# Editing an antibody Fv against RuvA

The target was the Holliday junction branch migration complex subunit RuvA from Salinibacter ruber.

Target sequence: MIDYVSGTLVDKTTDSALVDVNGLGYRVHVPTSTYKRLPDTDEEVTLHTYHYLREDDESLYGFATKAERTVFETMTGVSRVGPKLALSALSAMTPTELRDHVMEGDKSRLTQISGVGTKTADRLIVELRDRLADLDVLEDTSPLSGGSDARAEARADALEALTELGLSKADAERSIRQVLRDNAGIQSADELVRRALKADQE

Starting Fv, numbered sequentially along each chain: VH: QVQLQESGPGLVRPSQTLSLTCTVSGYSISSDYYWSWVRQPPGRGLEWIGYIYYSGSTTYNPSLKSRVTMLRDTSKNQFSLRLSSVTAADTAVYYCARDDYYYTSGDTYEPFDYWGQGSLVTVSS VL: DIQMTQSPSSLSASVGDRVTITCRASQSISSYLNWYQQKPGKAPKLLIYAASSLQSGVPSRFSGSGSGTDFTFTISSLQPEDIATYYCQQDYDTPLTFGQGTKVEIK

Modelled complex:
């Protein structure tokens, strides 16, 4: 149904985002991990969505990555595993971590999910083991998924800023690549620009 | 109509093994739910012994873990309790019960929704 | 282990009185708290699950509330058939644990 929403972030809370798409305001429920990756209000945002429909309920859930959406859909397709549990799981750990803990039967790590005790962890292991194993084949959200869009945007913004400051595109790209080789975790365009200018001075 | 019935000896000698069987009708023990044993010493409160999940995995009360074994026979739709090295402190009414538990929005669940009638087991010489 | 503490241990009240029983968990159990009624010689009977949800077939004079560590069970108007022992039970983590019980009697 609705596969993604892309628009202006009007409002955010720890569990939701209001996205304006050409005059239509979509209230999208998000895990904490996606909330932490949301931009400031009035900036552009794109969320991968899942349109959750029941006879007495219609909700839109949103995720920073396709892998998170796939996990949500897989979990909510299991009897007695609902949207709140699926969001709590994605708020606590990455798709890869969740799959690995379920496959290993690691109850102690699963109980770190908010509201999950030993009994619920046992159920997650039994019900999800085979379904999450299949996701391993389609997994494209390796350890970098949590920050990859923000990092891509920071690199693009830094490239634009460096070329506005007078570097050729080739020189700007080389400088950014060198900075990221030494500092892979940078997610700020300002920090990339500042370090890239230092590297260019030699 | 889901029904649970306990069966087994009502008298067990000290140091022997207490064995009880719960026969379930109206629902397959391998389809869903937690299948539990709970006991109650005369005039005292309730103590959970353990459960066997429909998958076959078991969890026991740590206070009894060294003496408890629970098994099932899916062909007879039965699950059983074995408690070794019993003493007079193990005298109690033993209940089997079906338990449900999950974490989801909008759904209902009914923990310990069906109980057996209870079976008094006395540990005495 | 999660300890469940009920208060009071026993009470006497008149028919028609409002009866309140409290249950405190030694750590947060969210809303995974159940209430049972047990009459002499009978198995426990589930009255309230998930802290506040009324089990099917249970009279509406029974109610529950609370979340986290502090929970309350209420009989809005005590009836003669409500003479029993009441137990709270946490369903959050194993071992599953019960409160010590509250015996309710008619004056």
């Amino acid at each position: 149904m609705i596969d993604y929403v892309s628009g202006t972030l009007v409002d955010k809370t720890t569990d939701s985002a209001l996205v304006d798409v050409n005059g239509l305001g979509y209230r999208v429920h998000v895990p904490t991990s996606t909330y932490k990756r949301l931009p400031d209000t009035d900036e552009e945002v794109t969320l991968h969505t899942y349109h959750y429909l029941r006879e007495d309920d219609e909700s839109l859930y949103g995720f920073a990555t396709k892998a998170e959406r796939t996990v949500f859909e897989t979990m909510t397709g299991v009897s007695r595993v609902g949207p709140k549990l699926a969001l709590s799981a994605l708020s606590a750990m990455t798709p890869t971590e969740l799959r690995d803990h379920v496959m290993e039967g690691d109850k102690s790590r699963l109980t770190q999910i908010s509201g999950v005790g030993t009994k619920t962890a046992d159920r997650l292991i039994v019900e999800l083991r085979d379904r999450l194993a299949d996701l391993d084949v389609l997994e494209d959200t390796s350890p970098l998924s949590g920050g990859s869009d923000a990092r891509a945007e920071a690199r693009a913004d830094a490239l634009e800023a460096l070329t506005e400051l007078g570097l050729s595109k080739a020189d700007a790209e080389r400088s950014i690549r060198q900075v990221l080789r030494d500092n892979a975790g940078i997610q700020s365009a300002d920090e990339l620009v500042r370090r890239a200018l230092k590297a260019d001075q030699e | 109509q889901v029904q649970l019935q306990e069966s087994g000896p009502g008298l067990v000698r000290p140091s022997q093994t207490l064995s009880l069987t719960c026969t379930v009708s109206g629902y397959s023990i391998s389809s869903d739910y937690y299948w539990s044993w709970v006991r109650q010493p005369p005039g005292r409160g309730l103590e959970w012994i353990g459960y066997i999940y429909y998958s076959g995995s078991t969890t026991y009360n740590p206070s009894l873990k060294s003496r408890v074994t629970m098994l099932r026979d899916t062909s007879k739709n039965q699950f059983s309790l074995r408690l070794s090295s019993v003493t007079a402190a193990d005298t109690a009414v033993y209940y089997c019960a079906r338990d449900d538990y999950y974490y989801t929005s909008g759904d209902t669940y009914e923990p310990f929704d069906y109980w057996g009638q209870g079976s008094l087991v006395t540990v005495s010489s | 282990d999660i300890q469940m503490t009920q208060s009071p241990s026993s009470l006497s009240a008149s028919v028609g009185d409002r009866v309140t029983i409290t249950c405190r968990a030694s750590q947060s159990i969210s809303s995974y708290l159940n209430w049972y009624q047990q009459k002499p010689g009978k198995a426990p009977k589930l009255l309230i699950y998930a802290a506040s949800s009324l089990q099917s077939g249970v009279p509406s004079r029974f109610s529950g509330s609370g979340s986290g560590t502090d929970f309350t069970f209420t009989i809005s108007s005590l009836q003669p058939e409500d003479i029993a022992t009441y137990y709270c039970q946490q369903d959050y983590d194993t071992p599953l644990t019960f409160g010590q019980g509250t015996k309710v009697e008619i004056k």

All structures and outcomes here came from computation, and none was measured in an experiment.

## 1. Heavy 102 and light 91

The first mutant changed Y to E at heavy position 102 and D to R at light position 91, in CDR-H3 and CDR-L3. The starting Fv had no reliable placement on RuvA, so neither old residue had assignable contacts.

The mutant ranked worse and was dropped. Its placement was also uncertain, leaving no structural explanation.

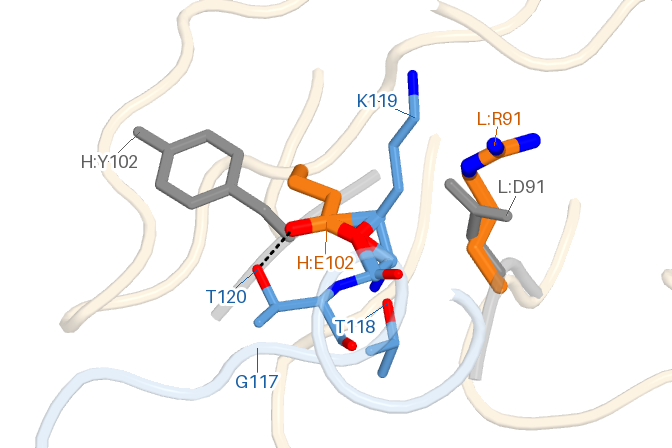
Heavy Y to E at 102 and light D to R at 91 (old gray, new orange) with target G117 to T120 (blue), the old binder overlaid on the new pose. Only one of the repeated predictions is pictured each time, with dashes for its possible hydrogen bonds; some don't hold up in repeat predictions, and the text doesn't count them.

## 2. Heavy 104 and 110

In CDR-H3, T to P at heavy position 104 came with E to N at heavy position 110, again with no known contacts beforehand.

This was probably a poorer predicted binder, and the start remained the running best. No dependable pose emerged to show why.

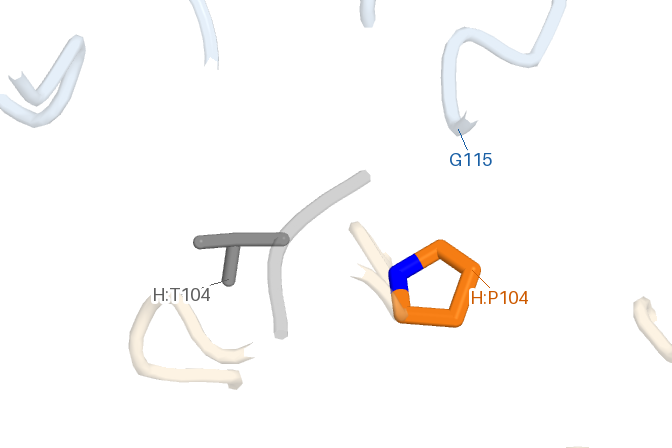
Heavy T to P at 104 with target G115, the old binder overlaid on the new pose.

## 3. Heavy 100 and 108

Next came D to S at heavy position 100 and T to Y at heavy position 108, both CDR-H3 sites without established partners.

The pair was computed to be favorable and became the running best. The backbone of heavy S100 hydrogen-bonded to target K119, while heavy Y108 made no consistent contact. A backbone bond does not require serine, so the edits may have acted through loop shape, and neither could be credited alone.

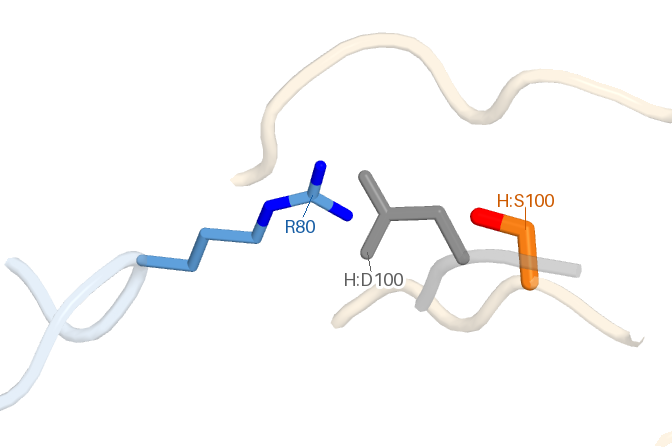
Heavy D to S at 100 with target R80.

## 4. Heavy 100, 111 and 114, and light 91

The heavy edits were S to D at position 100, P to A at position 111 and Y to I at position 114, joined by D to S at light position 91. Heavy S100 had its backbone bond to target K119, and light D91 lay against that lysine in a salt bridge. The other two had no lasting contacts.

The modelled interaction got much stronger, and all four edits were carried forward. None of the new heavy residues held a steady contact, and light S91 only grazed target K119. However, the pose shifted: heavy D32 formed a salt bridge with target R80, heavy Y53 hydrogen-bonded to target E127, and heavy Y103 settled against target Y52. Heavy Y33, Y34 and Y101 each lost a hydrogen bond. The gain likely came from this reseating, perhaps helped by releasing proline's backbone constraint, though no edit was isolated.

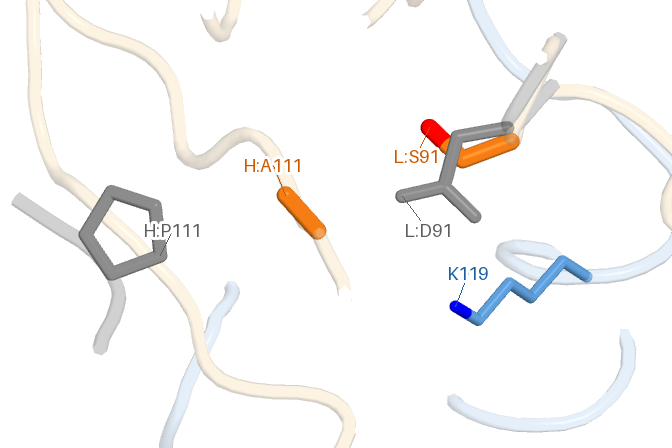
Light D to S at 91 and heavy P to A at 111 with target K119, the old binder overlaid on the new pose.

## 5. Heavy 110 and light 91

This mutant combined E to D at heavy position 110 with S to H at light position 91. Heavy E110 had salt bridges to target R80, K119 and R123, while light S91 just reached K119.

Predicted binding was about unchanged, so the running best stayed. The shorter aspartate kept the bridges to target K119 and R123 but lost R80. Heavy Y53 picked up contacts with that arginine, possibly compensating, and light H91 still only brushed target K119.

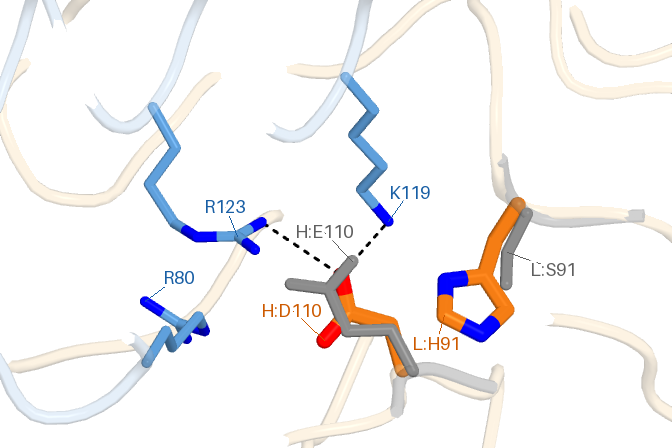
Heavy E to D at 110 and light S to H at 91 with target R80, K119 and R123.

## 6. Heavy 107 and 110, and light 91

E to D at heavy position 110 and S to H at light position 91 returned, now with D to E at heavy position 107. Heavy D107 had rested against target K84 and hydrogen-bonded to the backbone of target L85.

The mutant ranked level with the running best and was not kept. Heavy E107 lost the backbone bond, plausibly because the longer side chain overshot. Heavy D110 kept the salt bridges and light H91 hydrogen-bonded to target K119, which may have offset the loss.

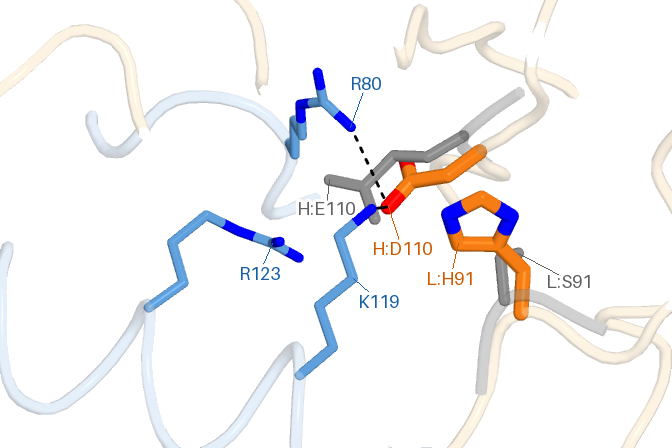
Heavy E to D at 110 and light S to H at 91 with target R80, K119 and R123.

## 7. Heavy 51, 53 and 101

Three heavy tyrosines were replaced: Y to Q at position 51, Y to L at position 53 and Y to D at position 101. In CDR-H2, Y51 had leaned on target K119, and Y53 had covered target R123, V126 and E127, hydrogen-bonding to the last. Heavy Y101 had bonded to target S79 and lain against R80.

The result was a far poorer predicted binder with no trustworthy pose, and it was discarded. Tyrosine offers a flat face for long lysine and arginine side chains, plus a hydroxyl for hydrogen bonds. Losing those features together probably undid the interface, though the blame could not be divided.

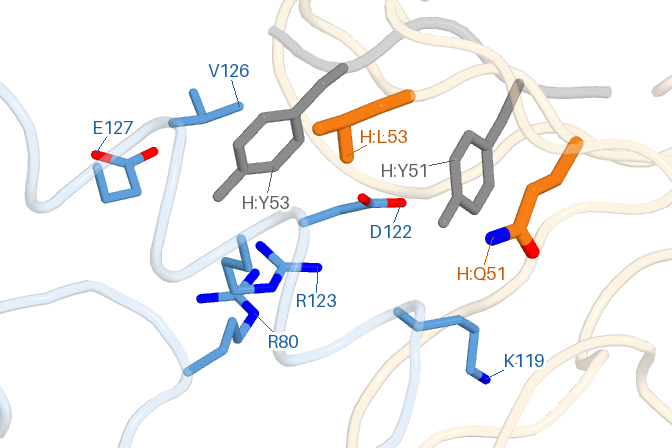
Heavy Y to L at 53 and Y to Q at 51 with target K119, R123, V126 and E127.

## 8. Heavy 59 and 103

The edits were T to R at heavy position 59 and Y to Q at heavy position 103. Heavy T59 had skimmed target D122, whereas heavy Y103 had nestled among target Y52, R54, D57 and P83, hydrogen-bonding to D57.

This mutant ranked much worse and was dropped. It could no longer be placed reliably. Glutamine likely could not replace the ring's packing, but an added arginine near a basic surface may also have hurt.

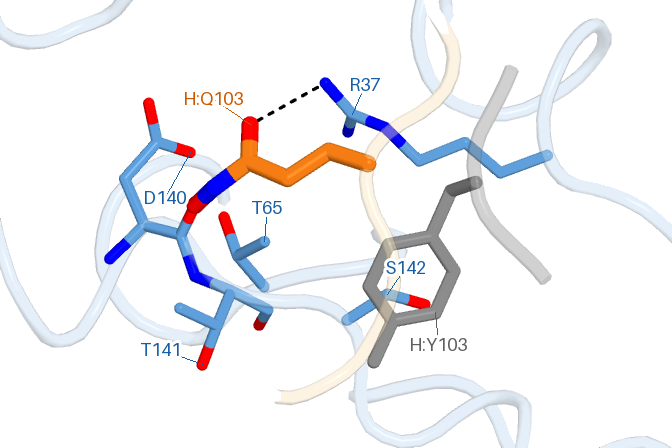
Heavy Y to Q at 103 with target R37, T65 and D140 to S142, the old binder overlaid on the new pose.

## 9. Heavy 110, and light 32 and 91

Here E to D at heavy position 110 and S to H at light position 91 came with Y to W at light position 32. That CDR-L1 tyrosine had made only marginal contact with target G115.

The mutant was predicted to bind slightly more tightly and became the running best. Heavy D110 bridged to target K119 and R123, and light H91 pressed against K119 with a hydrogen bond. Light W32 lightly touched target G115, T120 and R123. Only the tryptophan distinguished this from mutant 5, so its larger ring may have helped a little in this setting.

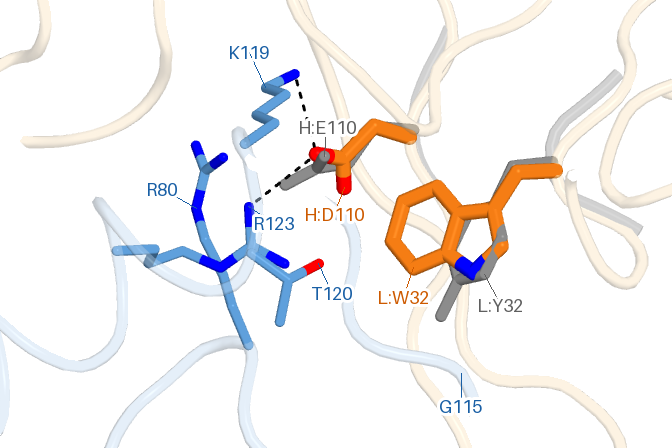
Heavy E to D at 110 and light Y to W at 32 with target R80, G115, K119, T120 and R123.

## 10. Heavy 104 and 105

T to E at heavy position 104 was paired with S to G at heavy position 105. The threonine had no regular partner, and the serine's backbone had bonded to target K84.

The modelled interaction hardly changed, and neither edit was kept. Heavy E104 found no partner, and heavy G105 only grazed target K84. A new salt bridge from heavy D99 to target R80 may have balanced the backbone bonds lost at heavy 105 and light Y92.

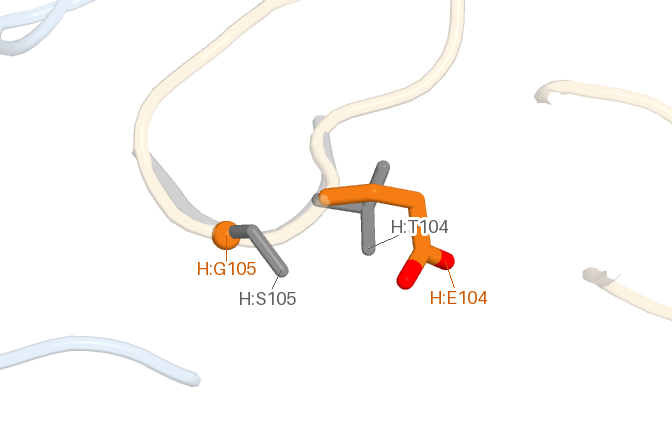
Heavy S to G at 105 and T to E at 104, with no target residue near enough to draw.

## 11. Heavy 59 and light 32

This mutant carried T to Y at heavy position 59 and W to Y at light position 32. Both old residues had glancing contacts, the threonine with target D122 and the tryptophan with target G115, T120 and R123.

The pair was computed to be roughly neutral, leaving the running best in place. Heavy Y59 packed against target T118 and light Y32 against target G115, but heavy Y53 lost target V126 and E127. Gains and losses apparently cancelled, and tryptophan did not look essential.

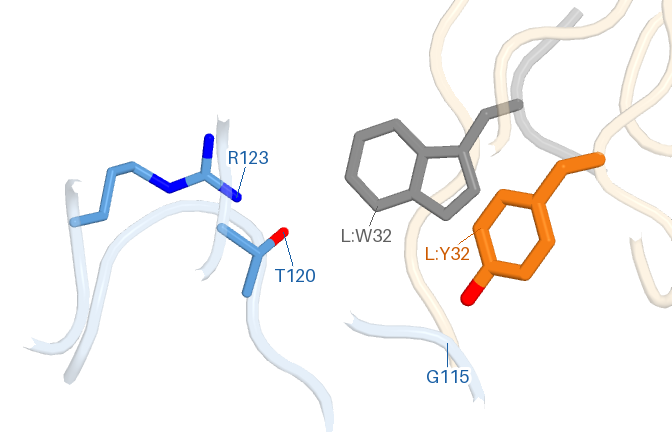
Light W to Y at 32 with target G115, T120 and R123.

## 12. Heavy 101 and 105

Y to W at heavy position 101 accompanied S to G at heavy position 105. The tyrosine had contacted target S79 and R80, and the serine target K84.

The mutant ranked about the same and was not adopted. Heavy W101 gave up the hydrogen bond to target S79 but still lay against R80, suggesting that the aromatic face mattered more than the hydroxyl.

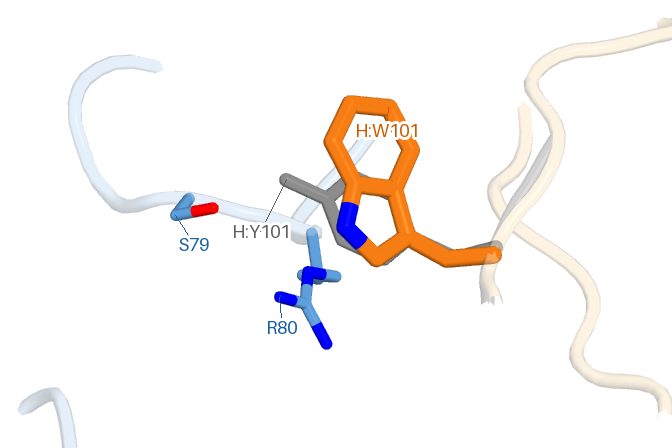
Heavy Y to W at 101 with target S79 and R80.

## 13. Heavy 55 and 105

S to R at heavy position 55 was combined with S to G at heavy position 105. The first serine, in CDR-H2, had brushed target V126, and the second had its backbone bond to target K84.

Predicted binding stayed level, so the running best held. Heavy R55 reached across target V126 to a salt bridge with E127, while heavy G105 lost its bond and heavy Y103 slipped off target Y52. Those losses, or the cost of stripping water from the charges, may have absorbed any benefit.

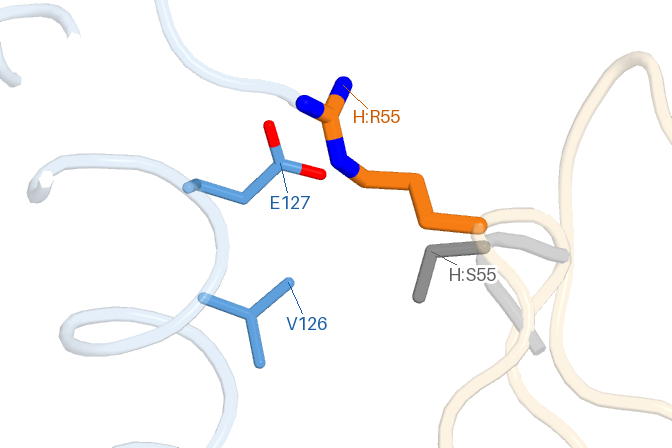
Heavy S to R at 55 with target V126 and E127.

## 14. Light 94

The sole edit was T to Y at light position 94, in CDR-L3. The threonine had hydrogen-bonded to target T118 through both backbone and side chain.

This was a comparable predicted binder and was not carried forward. Light Y94 kept the backbone bond and exchanged the other for packing against target T118, K119 and D122, seemingly an even trade.

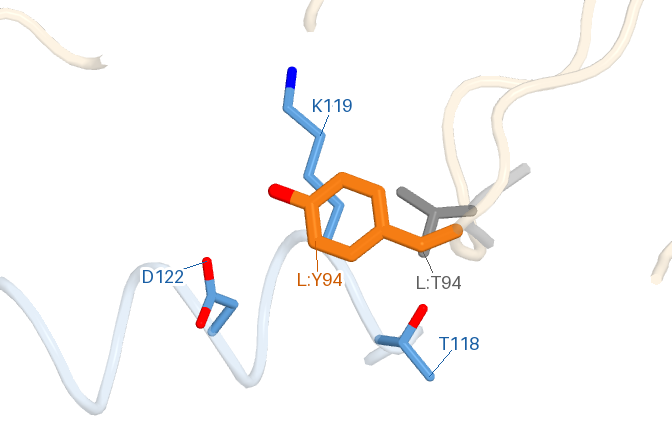
Light T to Y at 94 with target T118, K119 and D122.

## What the predictions favored

The overall best was mutant 9, a far better predicted binder than the start, with a confidently modelled interface.

Final Fv: VH: QVQLQESGPGLVRPSQTLSLTCTVSGYSISSDYYWSWVRQPPGRGLEWIGYIYYSGSTTYNPSLKSRVTMLRDTSKNQFSLRLSSVTAADTAVYYCARDDYYYTSGDYYDAFDIWGQGSLVTVSS VL: DIQMTQSPSSLSASVGDRVTITCRASQSISSWLNWYQQKPGKAPKLLIYAASSLQSGVPSRFSGSGSGTDFTFTISSLQPEDIATYYCQQHYDTPLTFGQGTKVEIK

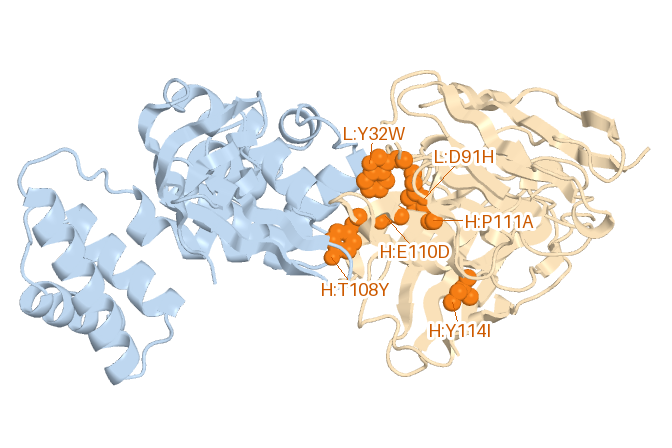
The final complex, with the target pale blue, the binder pale orange and side chains that differ from the start as orange spheres.

The predictions favored acidic side chains facing RuvA's basic residues: heavy D32 at target R80, heavy D99 at target K119, and D or E at heavy 110 for target K119 and R123. Around these they favored aromatics, notably heavy Y34, Y51, Y53, Y103 and either Y or W at heavy 101. Heavy Y108, initially without a partner, ended up lying along target R80 to G82 and hydrogen-bonding to target R54.

Hydrogen bonds involving backbone atoms tied heavy 105 to 107 to target K84 and L85, and light 92 to 94 to target T118 and K119. Serine or histidine suited light 91, and either Y or W was acceptable at light 32.

The predictions argued against stripping out the contacting tyrosines, since both mutants that did so ranked far worse and lost their pose, although each carried several edits. Extra contacts at heavy 55, heavy 59 or light 94 brought no net computed gain in the combinations tried.